Client: The target is a type II toxin-antitoxin system RelE/ParE family toxin from Cyclobacteriaceae: MGKPEIIWDVKARNSLKKQIDHIKKDSLQAAEKIRDDIFDILDDLPANPLKFPSDKFKTDNDGNSRAFEKHGLRIAYLVSESYIKILRVRHVKQEPQQY

The starting binder is a 123-residue nanobody: QVQLVESGGGLVQAGGSLRLSCAASESIFSFNSMGWFRQAPGPEREFVATIIPIFDWTYYRNSVKGRFTISRDNAKNTVYLQMNNMKPEDTAVYYCAAGNSYNGRLPERFAYWGQGTQVTVSS

Where do they meet?

Consultant: Mostly on a helical face of the target. Trp8, Leu16, Ile20 and Phe39 offer hydrophobic surface, alongside basic Arg13, Lys17 and Arg35 and acidic Glu32, Asp36, Asp40 and Asp43. The binder engages it chiefly through CDR2 and CDR3, numbered sequentially here rather than by an antibody scheme. All the structures and outcomes are computed, with no experimental check.

Client: Binder Tyr102, in CDR3, hydrogen-bonds to target Trp8, packs against Phe39 and bonds to Asp43 through the backbone. True or false: Y102N would cost some binding.

Consultant: True, binding is predicted to weaken, so the starting sequence remains the working design. Asparagine keeps Phe39 and adds a bond to Asp43, but is probably too short to reach Trp8.

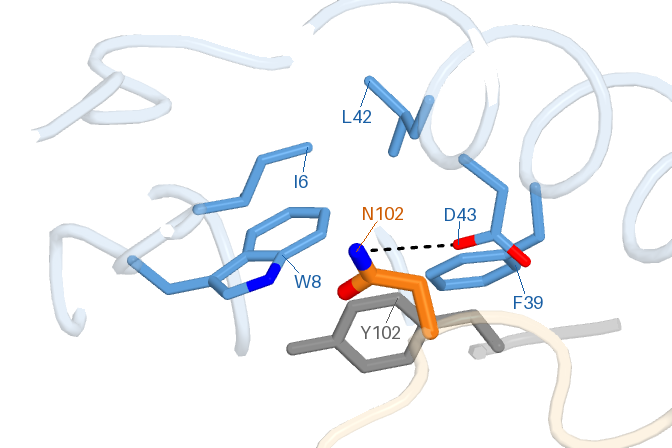
Y102N with the old side chain gray, the new one orange, and target residues including Trp8, Phe39 and Asp43 blue. Here and below, any dashes link polar atoms that lie close in one sampled model; only those that persist from model to model count as bonds in the text.

Client: Next door, binder Ser101 hydrogen-bonds to target Asp43. What's S101P likely to do to binding?

Consultant: Likely nothing, so it isn't kept. Proline only grazes Asp43, suggesting that serine's bond contributes little.

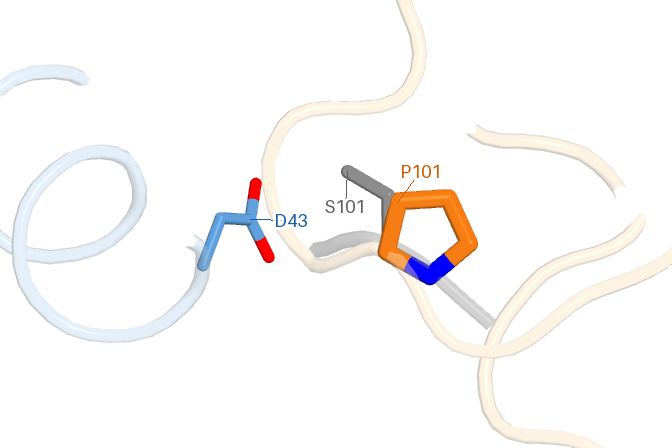
S101P beside target Asp43.

Client: In CDR2, binder Trp57 rests against target Leu16, Lys17, Ile20, Arg35 and Phe39 and hydrogen-bonds to Asp21. Your verdict on W57D: help, hindrance or neither?

Consultant: A predicted hindrance, and we drop it. The complex can't be modelled with confidence, so the new contacts are unknown. A small, charged group is presumably a poor substitute for a broad ring on this hydrophobic surface.

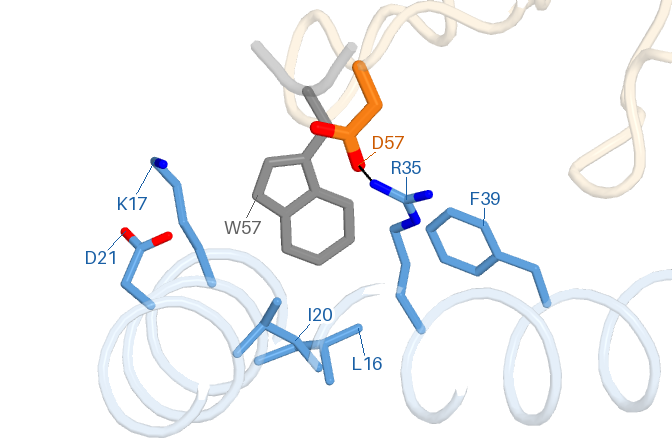
W57D with target Leu16, Lys17, Ile20, Asp21, Arg35 and Phe39.

Client: Back to binder Ser101 and its bond to target Asp43. Tell me whether S101V gains or loses affinity.

Consultant: Neither; predicted affinity is about the same, and serine stays. Valine hardly reaches Asp43, and binder Phe55 loses contact with target Leu16. Again the serine bond looks dispensable.

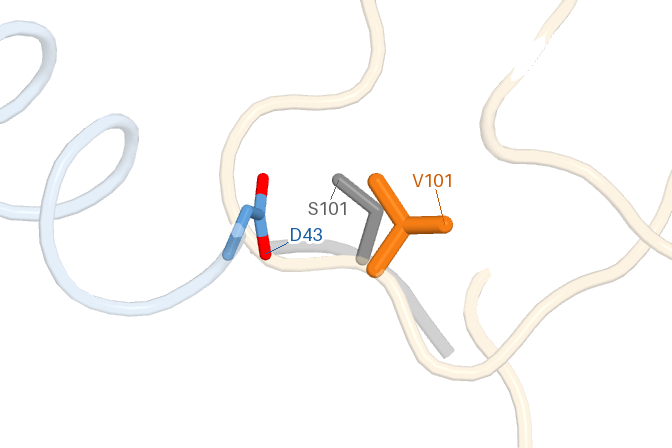
S101V beside target Asp43.

Client: Binder Ile54, in CDR2, leans on target Trp8. True or false: I54N would cost some binding.

Consultant: False; it is predicted to gain binding, and I54N enters the working design. Asparagine leaves Trp8 and only brushes target Arg13, so the contacts don't explain the gain. A polar residue may simply suit this edge of the site.

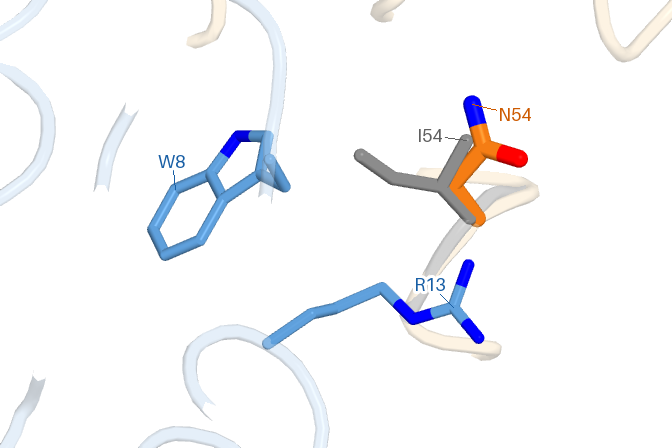
I54N near target Trp8 and Arg13.

Client: Binder Phe55, also in CDR2, contacts target Trp8, Arg13, Leu16 and Phe39, with a backbone bond to Lys17. What's F55M likely to do?

Consultant: Likely diminish binding, so phenylalanine stays. Methionine loses Leu16 and Lys17. Some contacts appear elsewhere, but binder Thr58 and Tyr59 lose bonds to target Arg35 and Asp36. A rigid ring probably seats the loop better than a flexible chain.

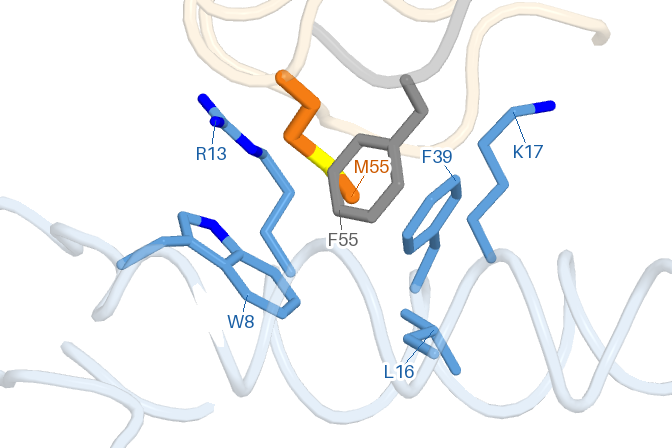
F55M among target Trp8, Arg13, Leu16, Lys17 and Phe39.

Client: Binder Asn103, in CDR3, hydrogen-bonds to target Asp40 and, through the backbone, to Asp43. Is N103A a help, a hindrance or neither?

Consultant: A hindrance in the prediction, and it's set aside. The backbone bond survives, but alanine has no amide to offer Asp40, which likely explains the loss.

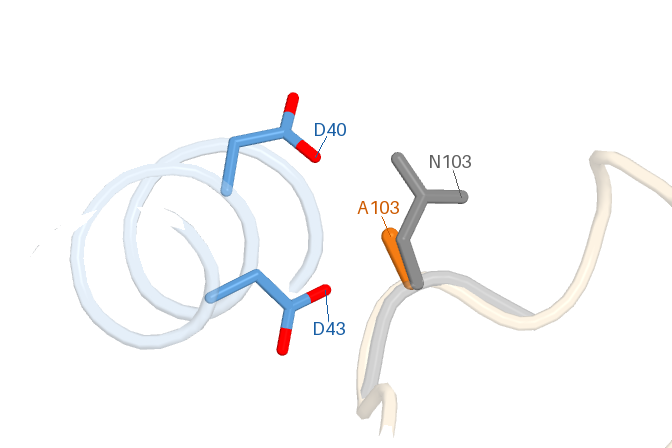
N103A beside target Asp40 and Asp43.

Client: Binder Tyr102 now touches target Ile6 as well as Trp8, Phe39 and Asp43. Does Y102D gain or lose affinity?

Consultant: It loses a great deal of predicted affinity, so tyrosine stays. Aspartate scarcely meets Trp8 or Phe39, and binder Phe55, Tyr59 and Asn103 each lose a bond, though Asn103 forms another. Negative charge probably sits badly between hydrophobic residues and target Asp43.

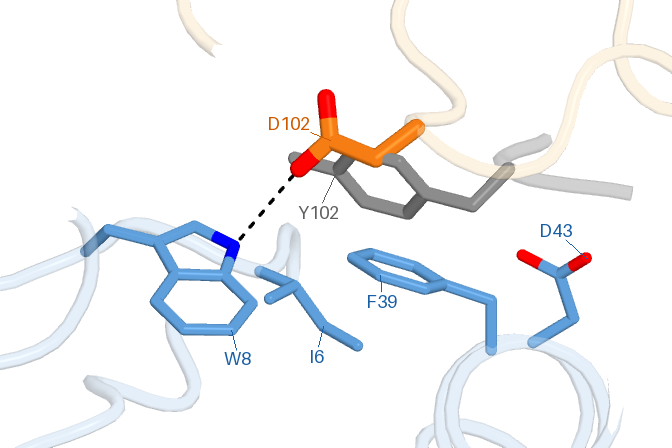
Y102D with target Ile6, Trp8, Phe39 and Asp43.

Client: Take that same tyrosine, with the same contacts. True or false: Y102I would cost some binding.

Consultant: True, binding is predicted to fall, and we discard it. Isoleucine retains target Ile6, Phe39 and the Asp43 backbone bond, but cannot hydrogen-bond to Trp8. Binder Phe55 and Tyr59 lose bonds too. Hydrophobicity alone seems insufficient here.

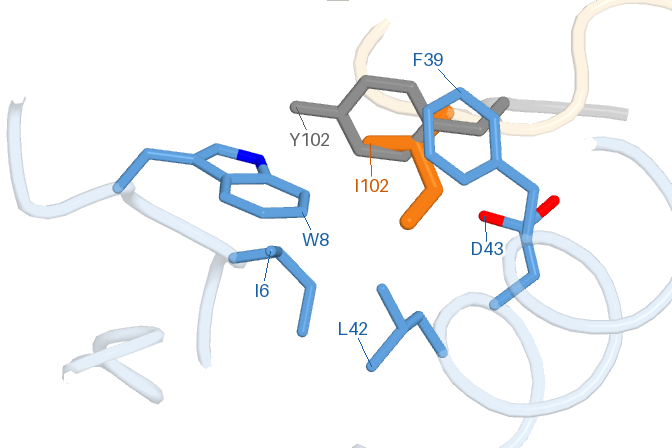
Y102I with target Ile6, Trp8, Phe39, Leu42 and Asp43.

Client: Binder Phe55 and Tyr102 both contact target Trp8 and Phe39. What's F55L/Y102H likely to do?

Consultant: Likely diminish binding; neither mutation is kept. Leucine loses target Leu16 and Lys17, while histidine trades the Trp8 bond for another to Asp43. Other CDR2 contacts loosen, and binder Arg105 nears the like charge of target Arg35. Either mutation, or both, could be responsible.

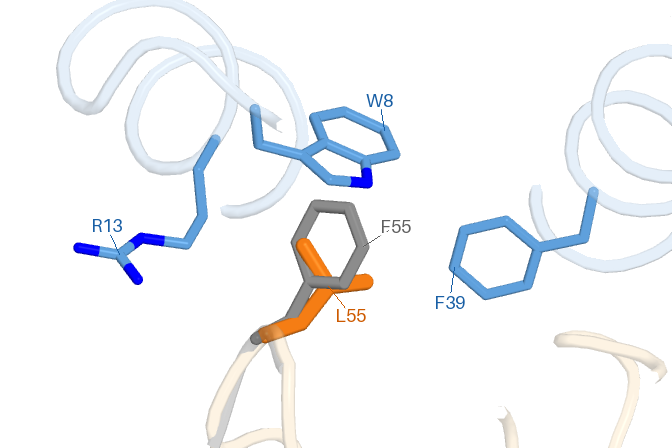
F55L near target Trp8, Arg13 and Phe39, with the old binder laid onto the new pose.

Client: Binder Trp57 spans target Leu16, Lys17, Ile20, Asp21, Arg35 and Phe39, while its CDR2 neighbor Tyr59 packs and hydrogen-bonds with Arg35 and Asp36. Your verdict on W57F/Y59W?

Consultant: A predicted help, and both join I54N in the working design. Phe57 gives up Leu16 and Asp21 but holds the rest. Trp59 lies against Arg35 and Asp36, bonding only to Asp36. Binder Ile52 also gains target Phe39, and Asn54 a backbone bond to Arg13. The rings may fit better together, but this step can't credit either alone.

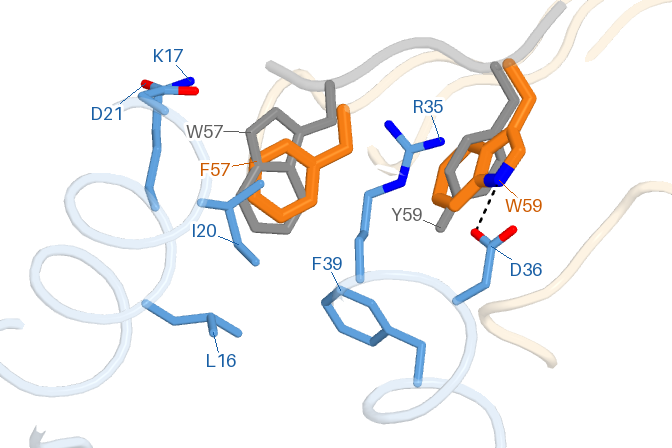
W57F/Y59W with target Lys17, Ile20, Arg35, Asp36 and Phe39.

Client: The binder's new Phe57 lies against target Lys17, Ile20, Arg35 and Phe39. Tell me whether F57V gains or loses affinity.

Consultant: It loses predicted affinity sharply, so Phe57 stays. Valine reaches only Arg35, and binder Asn54, Phe55 and Thr58 lose their backbone bonds to the target. A large ring here seems to brace the whole loop.

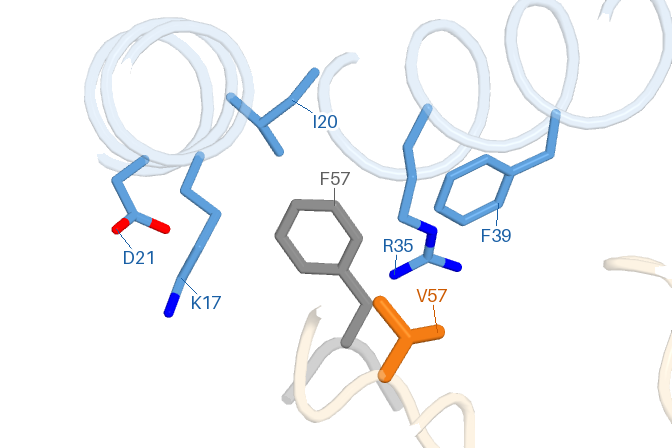
F57V with target Lys17, Ile20, Arg35 and Phe39.

Client: In CDR3, binder Tyr102 contacts target Trp8, Phe39 and Asp43, and Arg109 forms a salt bridge with Asp43. True or false: Y102L/R109K would cost some binding.

Consultant: True, the modelled binding weakens, and both are dropped. Lysine preserves the salt bridge. Leucine meets Phe39 and Leu42 but misses Trp8, and binder Asn54 loses target Arg13. That points toward leucine, though this step doesn't separate the two.

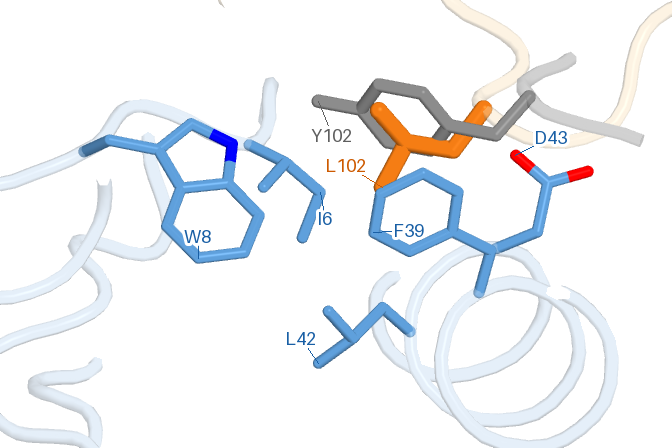
Y102L with target Trp8, Phe39, Leu42 and Asp43.

Client: Binder Asn100, in CDR3, has no consistent contact with the target. What's N100H likely to do?

Consultant: Likely nothing, and it isn't adopted. Histidine finds no stable partner either. Binder Asn103 loses its bond to target Asp40 without evident cost, so that bond may not fully explain the N103A result.

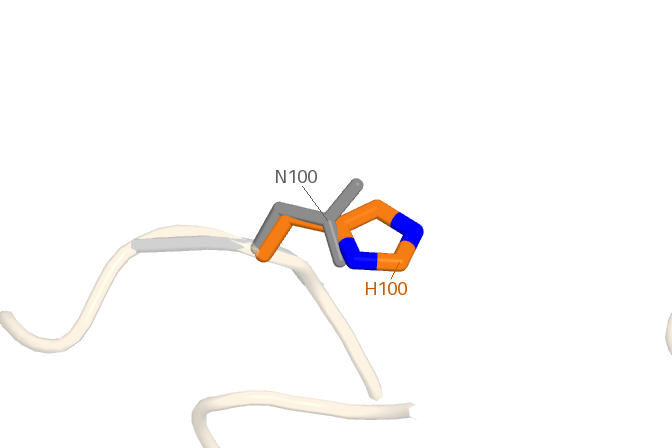
N100H, with no target residue close enough to draw.

Client: By now binder Ser101 only skims target Asp43. Is S101F a help, a hindrance or neither?

Consultant: A help, by prediction, and S101F joins the working design. The ring packs against Asp43, plausibly covering surface that serine, proline and valine are too small to reach.

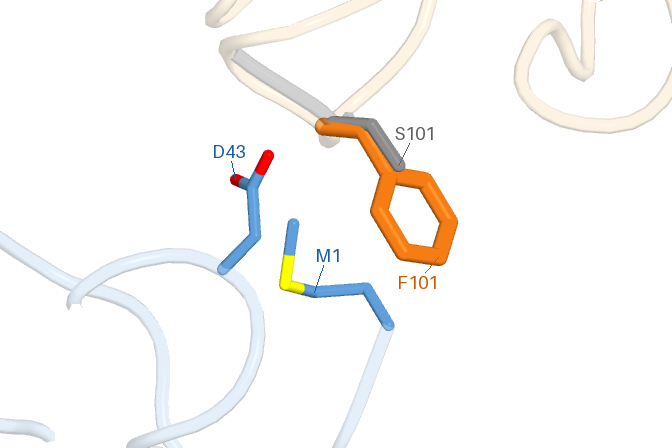
S101F near target Met1 and Asp43.

Client: Binder Ile52, in CDR2, rests on target Phe39. Does I52R gain or lose affinity?

Consultant: It is predicted to lose heavily, so isoleucine stays. Arginine still touches Phe39 but brings positive charge close to target Arg35, and repulsion is the likely cause.

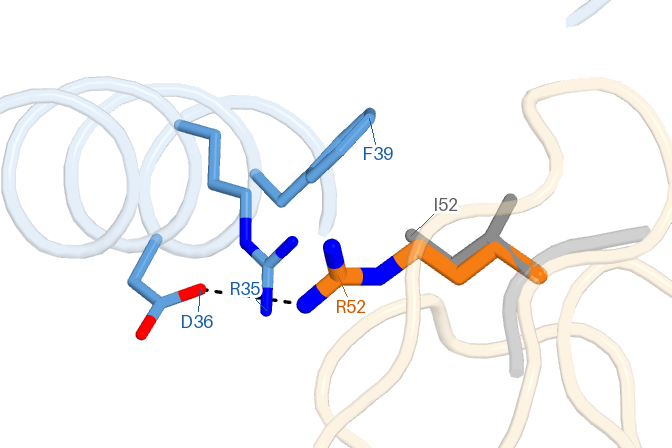
I52R with target Arg35, Asp36 and Phe39.

Client: Binder Thr58, in CDR2, makes a backbone bond to target Arg35. True or false: T58E would cost some binding.

Consultant: True, predicted binding declines, and threonine stays. Glutamate keeps that bond, so the contacts offer no explanation.

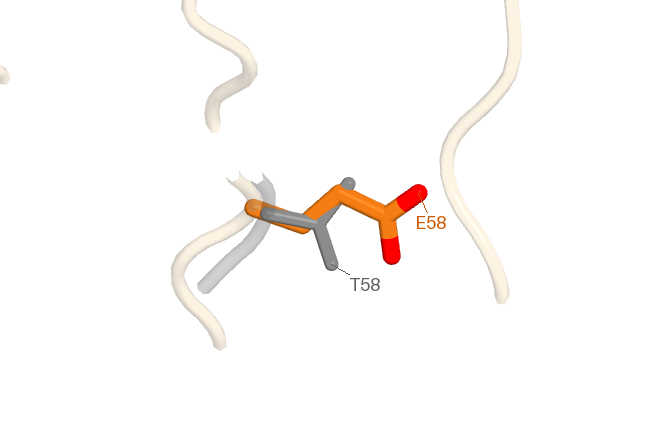
T58E, with no target residue close enough to draw.

Client: Binder Tyr102 currently packs against target Phe39, Leu42 and Asp43, with bonds to Trp8 and Asp43. What's Y102E likely to do?

Consultant: Likely diminish binding greatly, so it's rejected. Glutamate bonds to Trp8 and touches Ile6 and Phe39, but loses Leu42 and Asp43. Binder Phe55 and Asn103 lose backbone bonds too. As with aspartate, negative charge near Asp43 probably hurts, and a Trp8 bond alone can't rescue it.

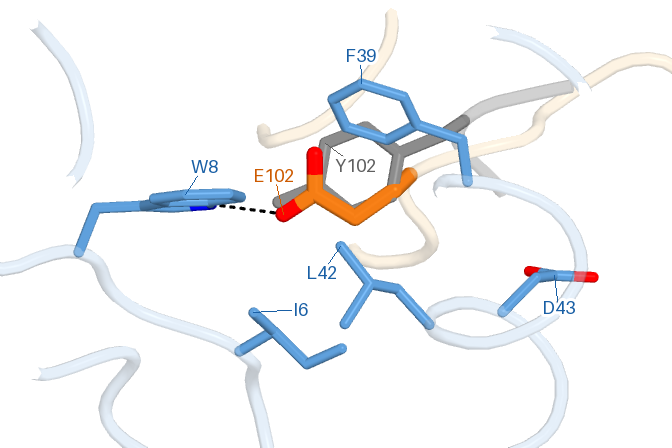
Y102E with target Ile6, Trp8, Phe39, Leu42 and Asp43.

Client: Which design comes out best overall?

Consultant: The one carrying I54N/W57F/Y59W/S101F, with a confidently modelled interface and far better predicted binding than the start: QVQLVESGGGLVQAGGSLRLSCAASESIFSFNSMGWFRQAPGPEREFVATIIPNFDFTWYRNSVKGRFTISRDNAKNTVYLQMNNMKPEDTAVYYCAAGNFYNGRLPERFAYWGQGTQVTVSS

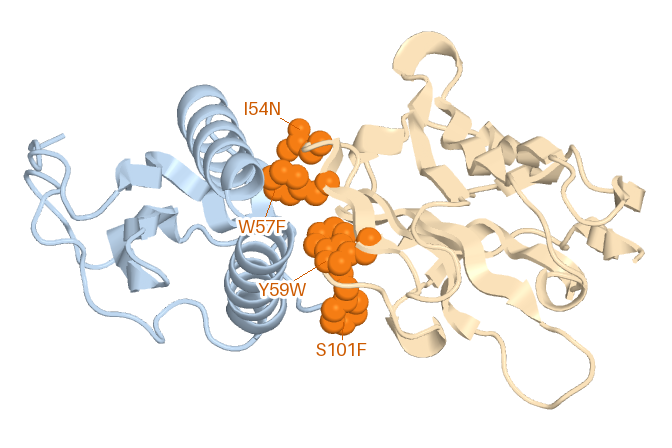
The final complex, target pale blue and binder pale orange, with side chains that differ from the start as orange spheres.

Client: So what does this target want from a binder?

Consultant: The predictions favor aromatic rings around target Phe39. Binder Phe55 covers Trp8 and Leu16, while Phe57 covers Ile20 and, paired with Trp59, flanks Arg35. Tyr102 combines packing with a bond to Trp8, and no replacement tried matches it. Position 101 prefers a large ring against Asp43, position 54 asparagine over isoleucine, and position 52 isoleucine over arginine.

Along the target's acidic stretch, the favored design offers hydrogen-bond donors and positive charges. Binder Asn103 meets Asp40, while framework Lys65, Arg105 and Arg109 pair with Glu32, Asp36 and Asp43, though no step isolates those salt bridges.

The predictions argue against shrinking the rings at binder positions 55, 57 and 102 to nonaromatic side chains, against acids at 57, 58 and especially 102, and against positive charge at 52, beside target Arg35.